# Side-chain changes at the interface of a nanobody and a helix-turn-helix protein

The target is a helix-turn-helix domain-containing protein from Actinomycetes.

Target sequence: MTTATARGPLTQDELLALPAAVDVETAGRAFGIGRTTAYALVRTDQFPCKVIRAGRTVRVVTEDMLRVLAITPGNGDGAGSSHPTPPAENSSHHQR

Starting nanobody, numbered sequentially along the chain: QVQLQESGGGLVQAGGSLRLSCAASGNIFIIFASGWYRQAPGKEREFVAGINVVGNINYADSVKGRFTISRDNAKNTVYLQMNSLKPEDTAVYYCAVRVLLRGPGGGVKDYWGQGTQVTVSS

Backbone model:
């Protein structure tokens, strides 16, 4: 069902207040994608974060959504960030 | 496949300014987050600045008030304006993006640039 069109994207405070699982349309608003695109991504198993399927009901896992958005509530050390280490700049490989 | 092109690094005197750019190209559907990291010799990589798709911006405390992150969504480009540079800002600066790739078998992936050297002389 179409949500009210007057609502814009979710703010960070609104994202942090979401329940542990949300519907596809709410998750779409969080990612800045339209309702039609969000449902299409769910249907093709391409949604950008974890979903839970129970019969015909699909719910989006809020914690994983926040991870994708790089939002880490209450994180004092950033331990949840899994960034690849960039290759070391090593001039020995390029010696002339 | 996603490619990141960093530019704008170089040598600058203390108190000077530089603007870094990072242009992303490839099979990108959505950029969820973009950021800058830096690594000085003998030190661990550290976060500098980030911006996500909803417009939330974060800075490391050491650069707040001096650095500004911004983006141009039409060009898939993220910028770091660095003002009031100090010798301790000397590092290799890396761009990173978190994207949703197009097509089946795609997904959310993180990509990193090769880095651009920033050297601040006293």
């Amino acid at each position: 069902m179409t949500t009210a069109t007057a609502r814009g994207p979710l703010t960070q405070d609104e994202l942090l207040a979401l329940p542990a699982a949300v519907d596809v349309e709410t998750a779409g608003r969080a990612f800045g994608i339209g309702r039609t695109t969000a449902y299409a991504l769910v249907r093709t198993d391409q949604f950008p974060c974890k979903v839970i399927r129970a019969g015909r009901t699909v719910r989006v896992v809020t914690e994983d959504m926040l991870r994708v958005l790089a939002i880490t509530p209450g994180n004092g050390d950033g331990a949840g960030s899994s960034h690849p280490t960039p290759p070391a700049e090593n001039s020995s490989h390029h010696q002339r | 496949q996603v490619q990141l092109q960093e530019s704008g690094g170089g040598l600058v005197q203390a108190g000077g300014s530089l603007r870094l750019s990072c242009a992303a190209s490839g099979n990108i559907f959505i950029i969820f987050a973009s950021g800058w990291y830096r690594q000085a010799p003998g030190k661990e990589r550290e976060f500098v600045a980030g911006i996500n798709v909803v417009g939330n911006i974060n800075y490391a405390d050491s650069v707040k008030g001096r650095f500004t992150i911004s983006r141009d969504n039409a060009k898939n480009t993220v910028y770091l304006q660095m003002n009031s540079l100090k010798p301790e800002d000397t590092a290799v600066y890396y761009c990173a993006v978190r994207v949703l790739l197009r097509g089946p078998g795609g997904g959310v992936k993180d990509y990193w640039g090769q880095g651009t050297q920033v050297t601040v002389s006293s």

All structures and binding changes described here are computational predictions, not experimental observations.

## The CDRs near target Q12 and residues 67–70

The first mutant, A33L in CDR1, is predicted to leave binding about the same. The alanine only grazes target L69 and A70, whereas leucine rests against both and reaches target H83 and P84. Binder R98 also gains a hydrogen bond to the backbone of target V68. The added contact brings no clear benefit, so the starting design remains the current lead.

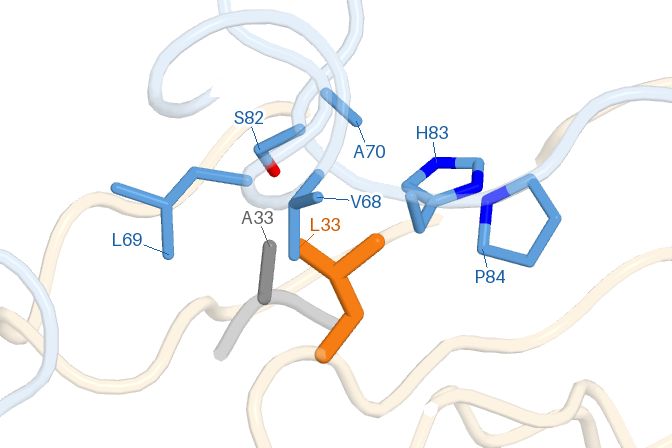
A33L near target L69, A70, H83 and P84, with the old side chain in gray, the new one in orange and target residues in blue. The close-ups each come from a single predicted structure, whose polar contacts are dashed; the discussion ignores those that don't recur across predictions.

N56K+R98N is predicted to weaken binding greatly. In the current lead, N56 of CDR2 hydrogen-bonds to target Q12, while R98 of CDR3 bonds to the backbone of target R67 and lies against V68. The mutant cannot be placed reliably on the target, so its contacts are unknown and neither change can be singled out.

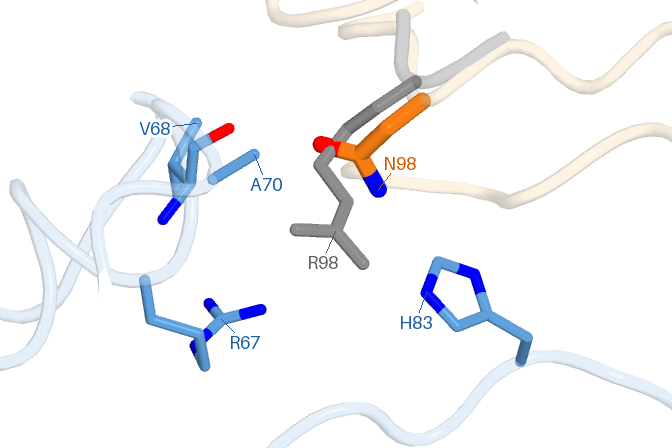
R98N overlaid on the earlier design's pose, beside target R67, V68, A70 and H83.

N56S+P104V is predicted to be harmless but no improvement, and it is not kept. Serine, small and polar like asparagine, preserves both the hydrogen bond and the packing with target Q12. In CDR3, P104 only brushes target Q46, and valine finds no lasting partner, so the interface changes little.

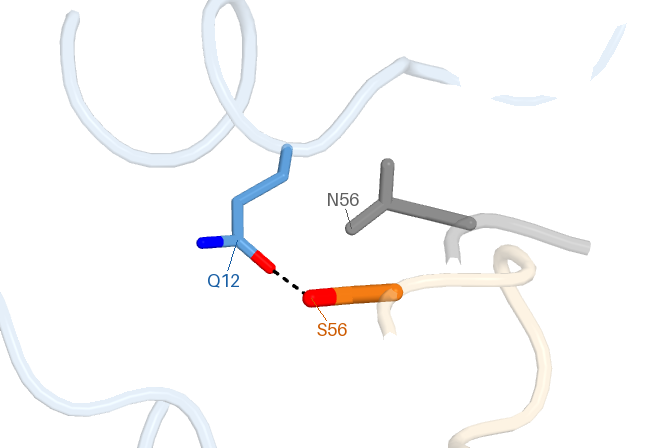
N56S beside target Q12.

V53E+R98T is predicted to bind far worse. V53 of CDR2 normally sits against target F31, and placing a carboxylate by that aromatic ring could be costly. Threonine is also probably too short to reach the target backbone as R98 does. With no dependable structure for the complex, both explanations are inferences.

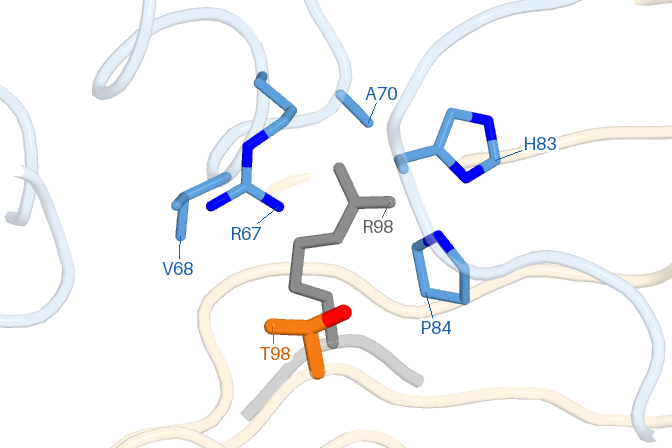
R98T with target R67, V68, A70, H83 and P84.

A large loss of binding is predicted for N52L+R98Y. It replaces side chains that hydrogen-bond to the target's main chain: N52 of CDR2 at target L69, and binder R98 at target R67. Leucine's side chain cannot form such a bond, and tyrosine lacks arginine's flexibility, but how the mutant would sit is uncertain.

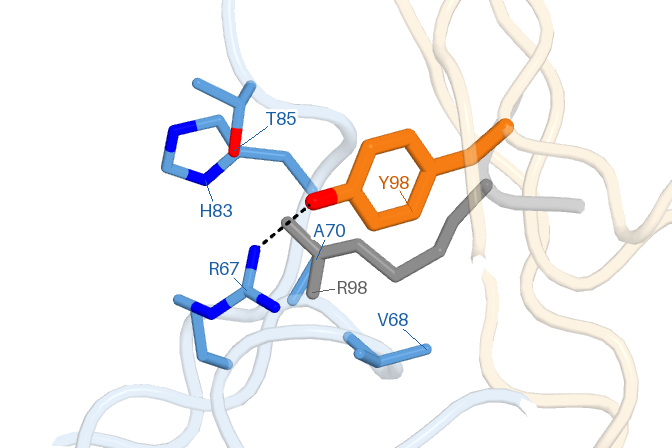
R98Y with target R67, V68, A70, H83 and T85.

F32Y+R98I is predicted to be very harmful. F32 of CDR1 nestles among target F31, P48 and V68, a nonpolar patch that may not welcome a hydroxyl. No reliable binding mode emerges, however, and losing the arginine could account for the result without any cost from tyrosine.

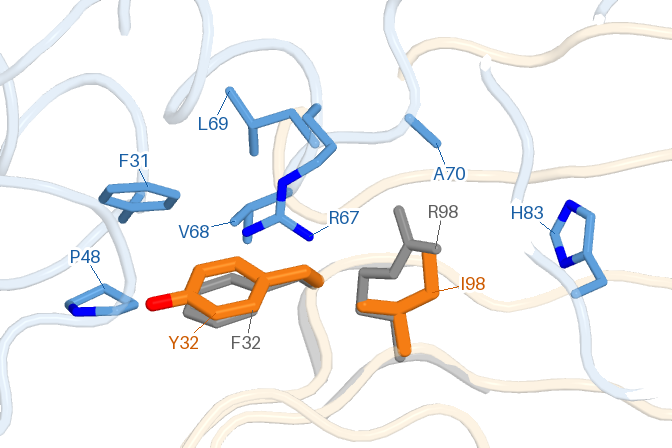
F32Y+R98I overlaid on the earlier design's pose, near target F31, P48, R67 and V68.

With N52H+R98L, binding is again predicted to weaken sharply. Histidine can form hydrogen bonds, though its ring may not reproduce asparagine's link to target L69. Leucine has no polar group to offer the backbone of target R67. The mutant's placement is too uncertain to check either idea.

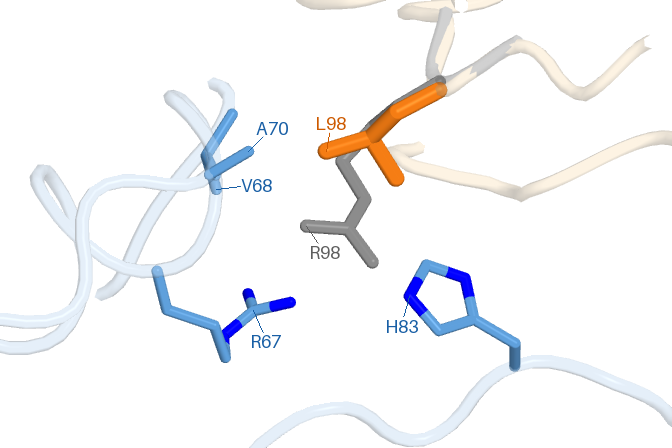
R98L overlaid on the earlier design's pose, beside target R67, V68, A70 and H83.

N52F+P104Q is predicted to bind much worse. It also lacks a trustworthy placement, even though binder R98 is intact. Because binder position 104 makes little contact and tolerates valine, the likelier cause is the bulky phenylalanine, which cannot keep the hydrogen bond to target L69. That change is not tested alone.

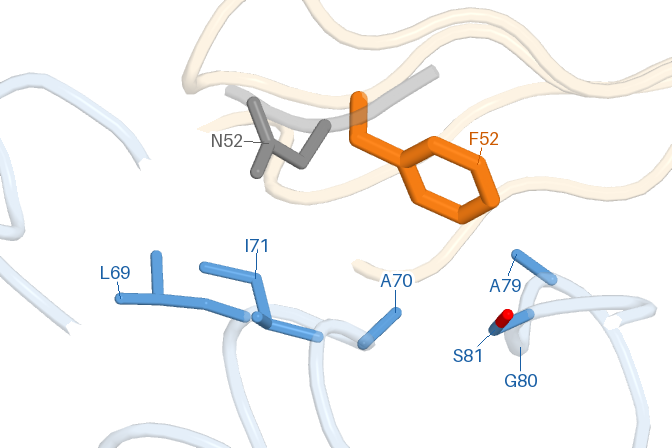
N52F among target L69, A70, I71 and G80.

## CDR1 packing and the CDR2 contact with target Q12

A33V+P104H is predicted to strengthen binding and becomes the current lead. Valine packs against target L69 and A70, which alanine hardly reaches, while histidine, like proline, only skims target Q46. The nanobody shifts, and its R98 gains a hydrogen bond to the backbone of target V68. Fuller packing is a plausible contributor, but A33L makes similar gains without benefit, so the contacts do not fully explain the result or assign it to either change.

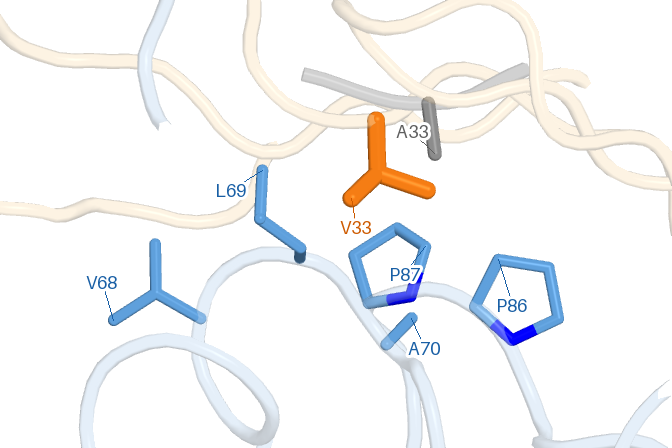
A33V near target V68, L69 and A70.

F32M is predicted to make little difference to binding and is not carried forward. Methionine meets the same target residues as phenylalanine: F31, P48 and V68. Elsewhere, binder V54 gains contact with target Q12, and binder L100 with target P48. This patch appears to accept a flexible nonpolar chain in place of an aromatic ring.

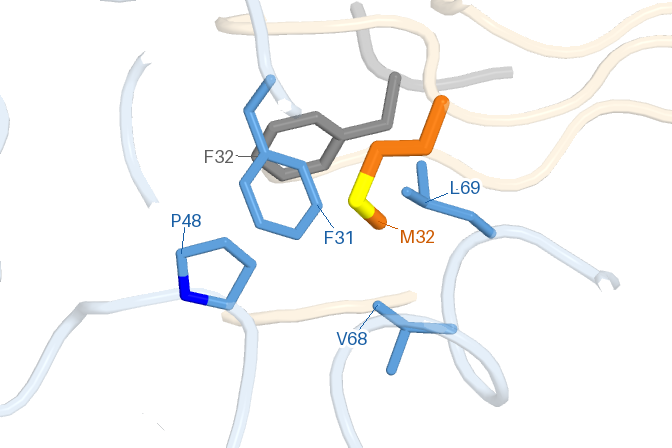
F32M among target F31, P48, V68 and L69.

N56I is predicted to be helpful, and it joins A33V+P104H in the current lead. Isoleucine gives up the hydrogen bond to target Q12 but still lies against that residue and now reaches target I71. The nanobody repositions, bringing its L100 against target L41. Since serine keeps the hydrogen bond with no gain, added nonpolar contact seems to be worth more here than the polar link.

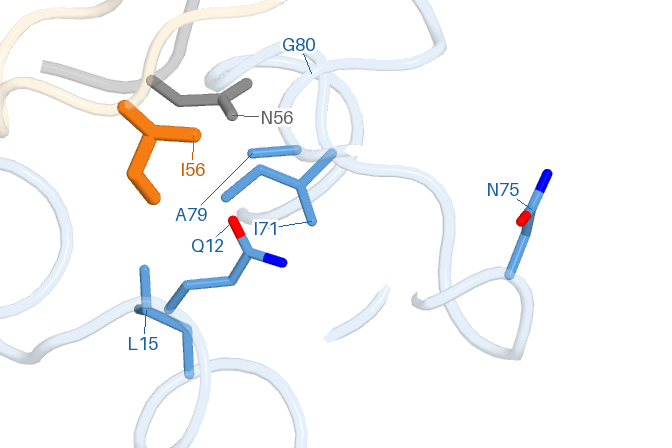
N56I near target Q12, L15, I71 and N75.

## CDR3 and CDR1 along the target's helices and tail

L100P+V108Y, both in CDR3, is predicted to weaken binding severely. Proline loses leucine's contact with target L41. Tyrosine trades valine's contact with target P48 for a hydrogen bond to target R67 and packing against V68. The nanobody moves, pulling its F29 off target T37 and L41 and its N58 off target G80. The new hydrogen bond apparently cannot offset these losses, to which proline's constraint on the loop may contribute.

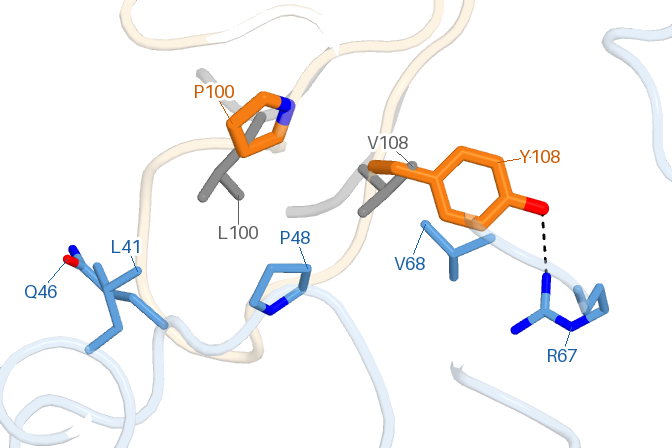
L100P+V108Y with target L41, P48, R67 and V68.

The CDR1 mutant I30D+F32P is predicted to bind far worse. Proline retains contact with target F31 but no longer reaches P48 or V68. Aspartate puts a charge near nonpolar target F31 and I33, where isoleucine makes only a glancing contact with I33. The nanobody shifts and its L100 picks up target P48, but this probably cannot make up for an underfilled patch and a poorly matched charge.

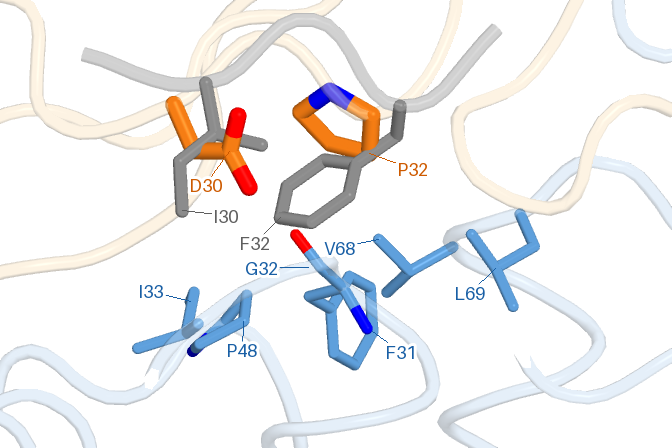
I30D+F32P near target F31, I33, P48 and V68.

V33L+R98K is predicted to be harmful. Valine touches target L69, A70 and P84, of which leucine keeps only A70. Lysine preserves the positive charge but lies against target P84, giving up the backbone bond at target R67 and the packing on V68. Contacts elsewhere are both gained and lost. Leucine at position 33 is tolerated in the starting design, which suggests that lysine is the problem and that charge alone cannot replace arginine.

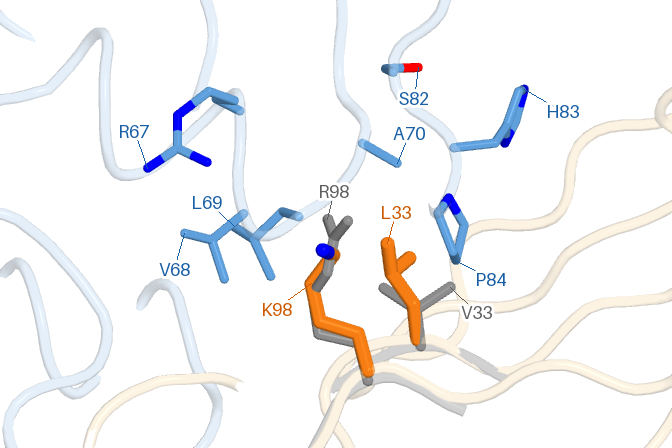
V33L+R98K with target R67, V68, L69, A70 and P84.

Weaker binding is predicted for F32I+L100A. Isoleucine keeps target F31 and V68 and adds L69, but loses P48. Alanine is too short to maintain leucine's contact with target L41. Both replacements are nonpolar, so shape and reach seem to matter, although their separate effects are unresolved.

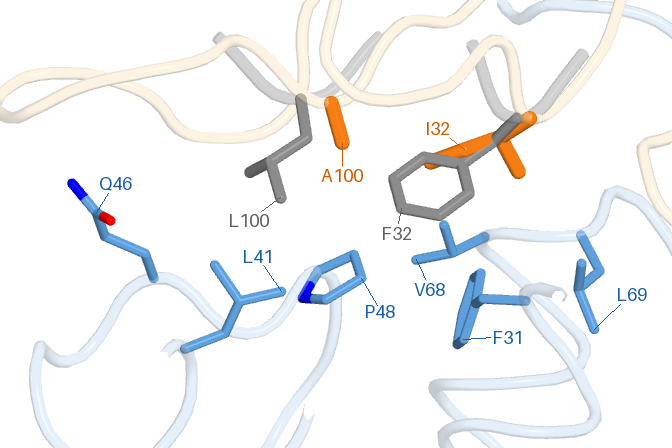
F32I+L100A among target F31, L41, P48, V68 and L69.

D110L, in CDR3, is predicted to weaken binding. Aspartate scarcely meets target T85, whereas leucine lies against P86 and P87 in the target's proline-rich tail. Binder N58 loses contact with target G80. These contacts do not readily explain the decline, but they show that added hydrophobic contact need not help.

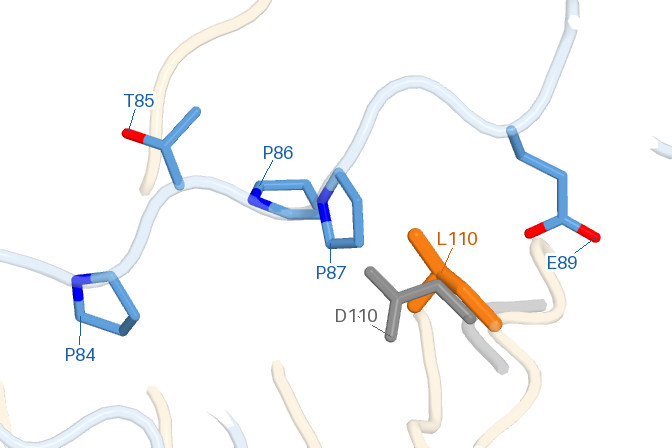
D110L beside target T85, P86 and P87.

R98Q alone is predicted to be highly harmful. Glutamine loses the hydrogen bond to the backbone of target R67 and hardly reaches V68. New contacts from binder N52 and V54 to target L69 and F31 do not compensate. This mutant isolates position 98 and suggests that arginine's length and guanidinium group are important. Its removal could therefore explain much of the loss in the earlier paired changes.

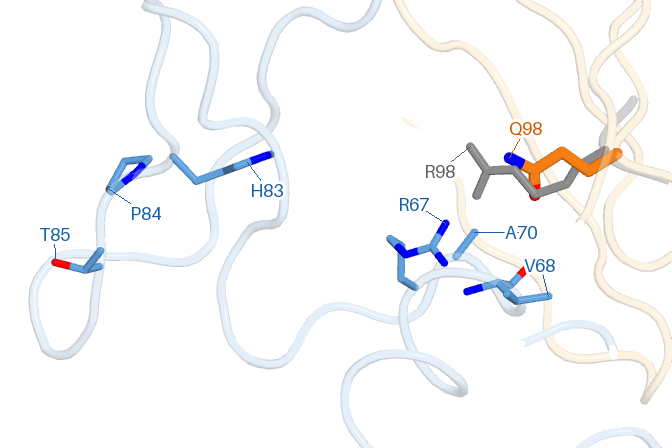
R98Q with target R67, V68, A70 and P84.

## The end of CDR2 and the center of CDR1

N58H is predicted to be neutral for binding, so the current lead stands. Asparagine rests on target G80 and hydrogen-bonds to its backbone, while histidine only brushes target Q12 and A70. Along the tail, binder A96 gains target P84 as binder Y37 loses target P86. The G80 contact thus appears dispensable, making its loss a poor explanation for other outcomes.

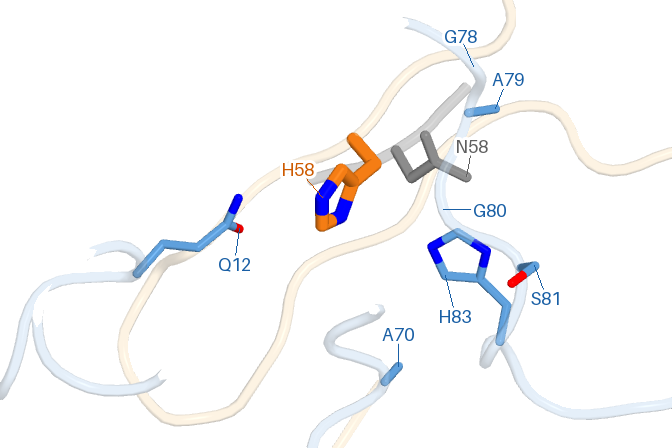
N58H near target Q12, A70 and G80.

F32L+V33Y is predicted to bind better and becomes the current lead. Leucine preserves the contacts with target F31, P48 and V68, while tyrosine keeps target A70 and P84 but leaves L69. As the nanobody resettles, its N52 packs against target L69 and its V54 against target F31. Binder Y37 loses a hydrogen bond to the backbone of target P84, binder N58 leaves target G80, and binder R98 sits near the like charge of target R67. The closer CDR2 packing may outweigh these costs, but the gain belongs to the pair.

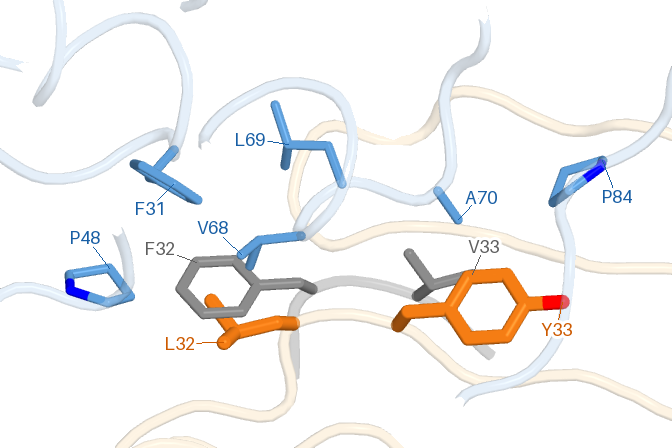
F32L+V33Y among target F31, P48, V68, A70 and P84.

## The complete interface

The best design carries F32L+A33Y+N56I+P104H. It is predicted to bind far better than the starting nanobody, with moderate confidence in the modelled interface.

Final sequence: QVQLQESGGGLVQAGGSLRLSCAASGNIFIILYSGWYRQAPGKEREFVAGINVVGIINYADSVKGRFTISRDNAKNTVYLQMNSLKPEDTAVYYCAVRVLLRGHGGGVKDYWGQGTQVTVSS

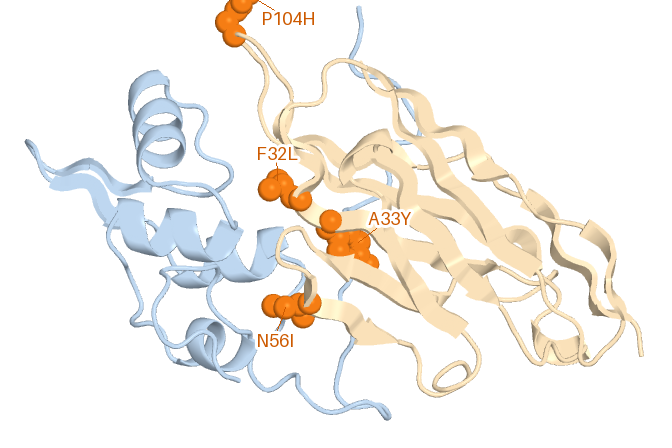
The final complex, with the target in pale blue, the binder in pale orange and side chains that differ from the start as orange spheres.

The predictions favor a binder that combines hydrogen bonds to the backbone of target R67, V68 and L69 with nonpolar packing around them. Arginine at binder position 98 is the clearest preference, despite the nearby target R67: every mutant that replaces it fares worse. Binder N52 supplies the bond to L69 and also seems worth keeping, although it is changed only in pairs.

At binder position 32, the favored side chains are nonpolar and span target F31, P48 and V68, as leucine, phenylalanine and methionine do. Position 33 accommodates larger residues against target A70, with valine and tyrosine each appearing in an improved pair. Position 56 favors isoleucine beside target Q12, while positions 58 and 104 appear permissive. The best design also keeps binder F29 and L100 against target L41, binder V53 and V54 against target F31, and binder V108 against target P48.

The predictions argue against replacing binder R98 or putting leucine at position 110. On the less direct evidence of paired changes, they also disfavor acidic residues at binder positions 30 and 53, proline or isoleucine at 32, proline or alanine at 100, and tyrosine at 108.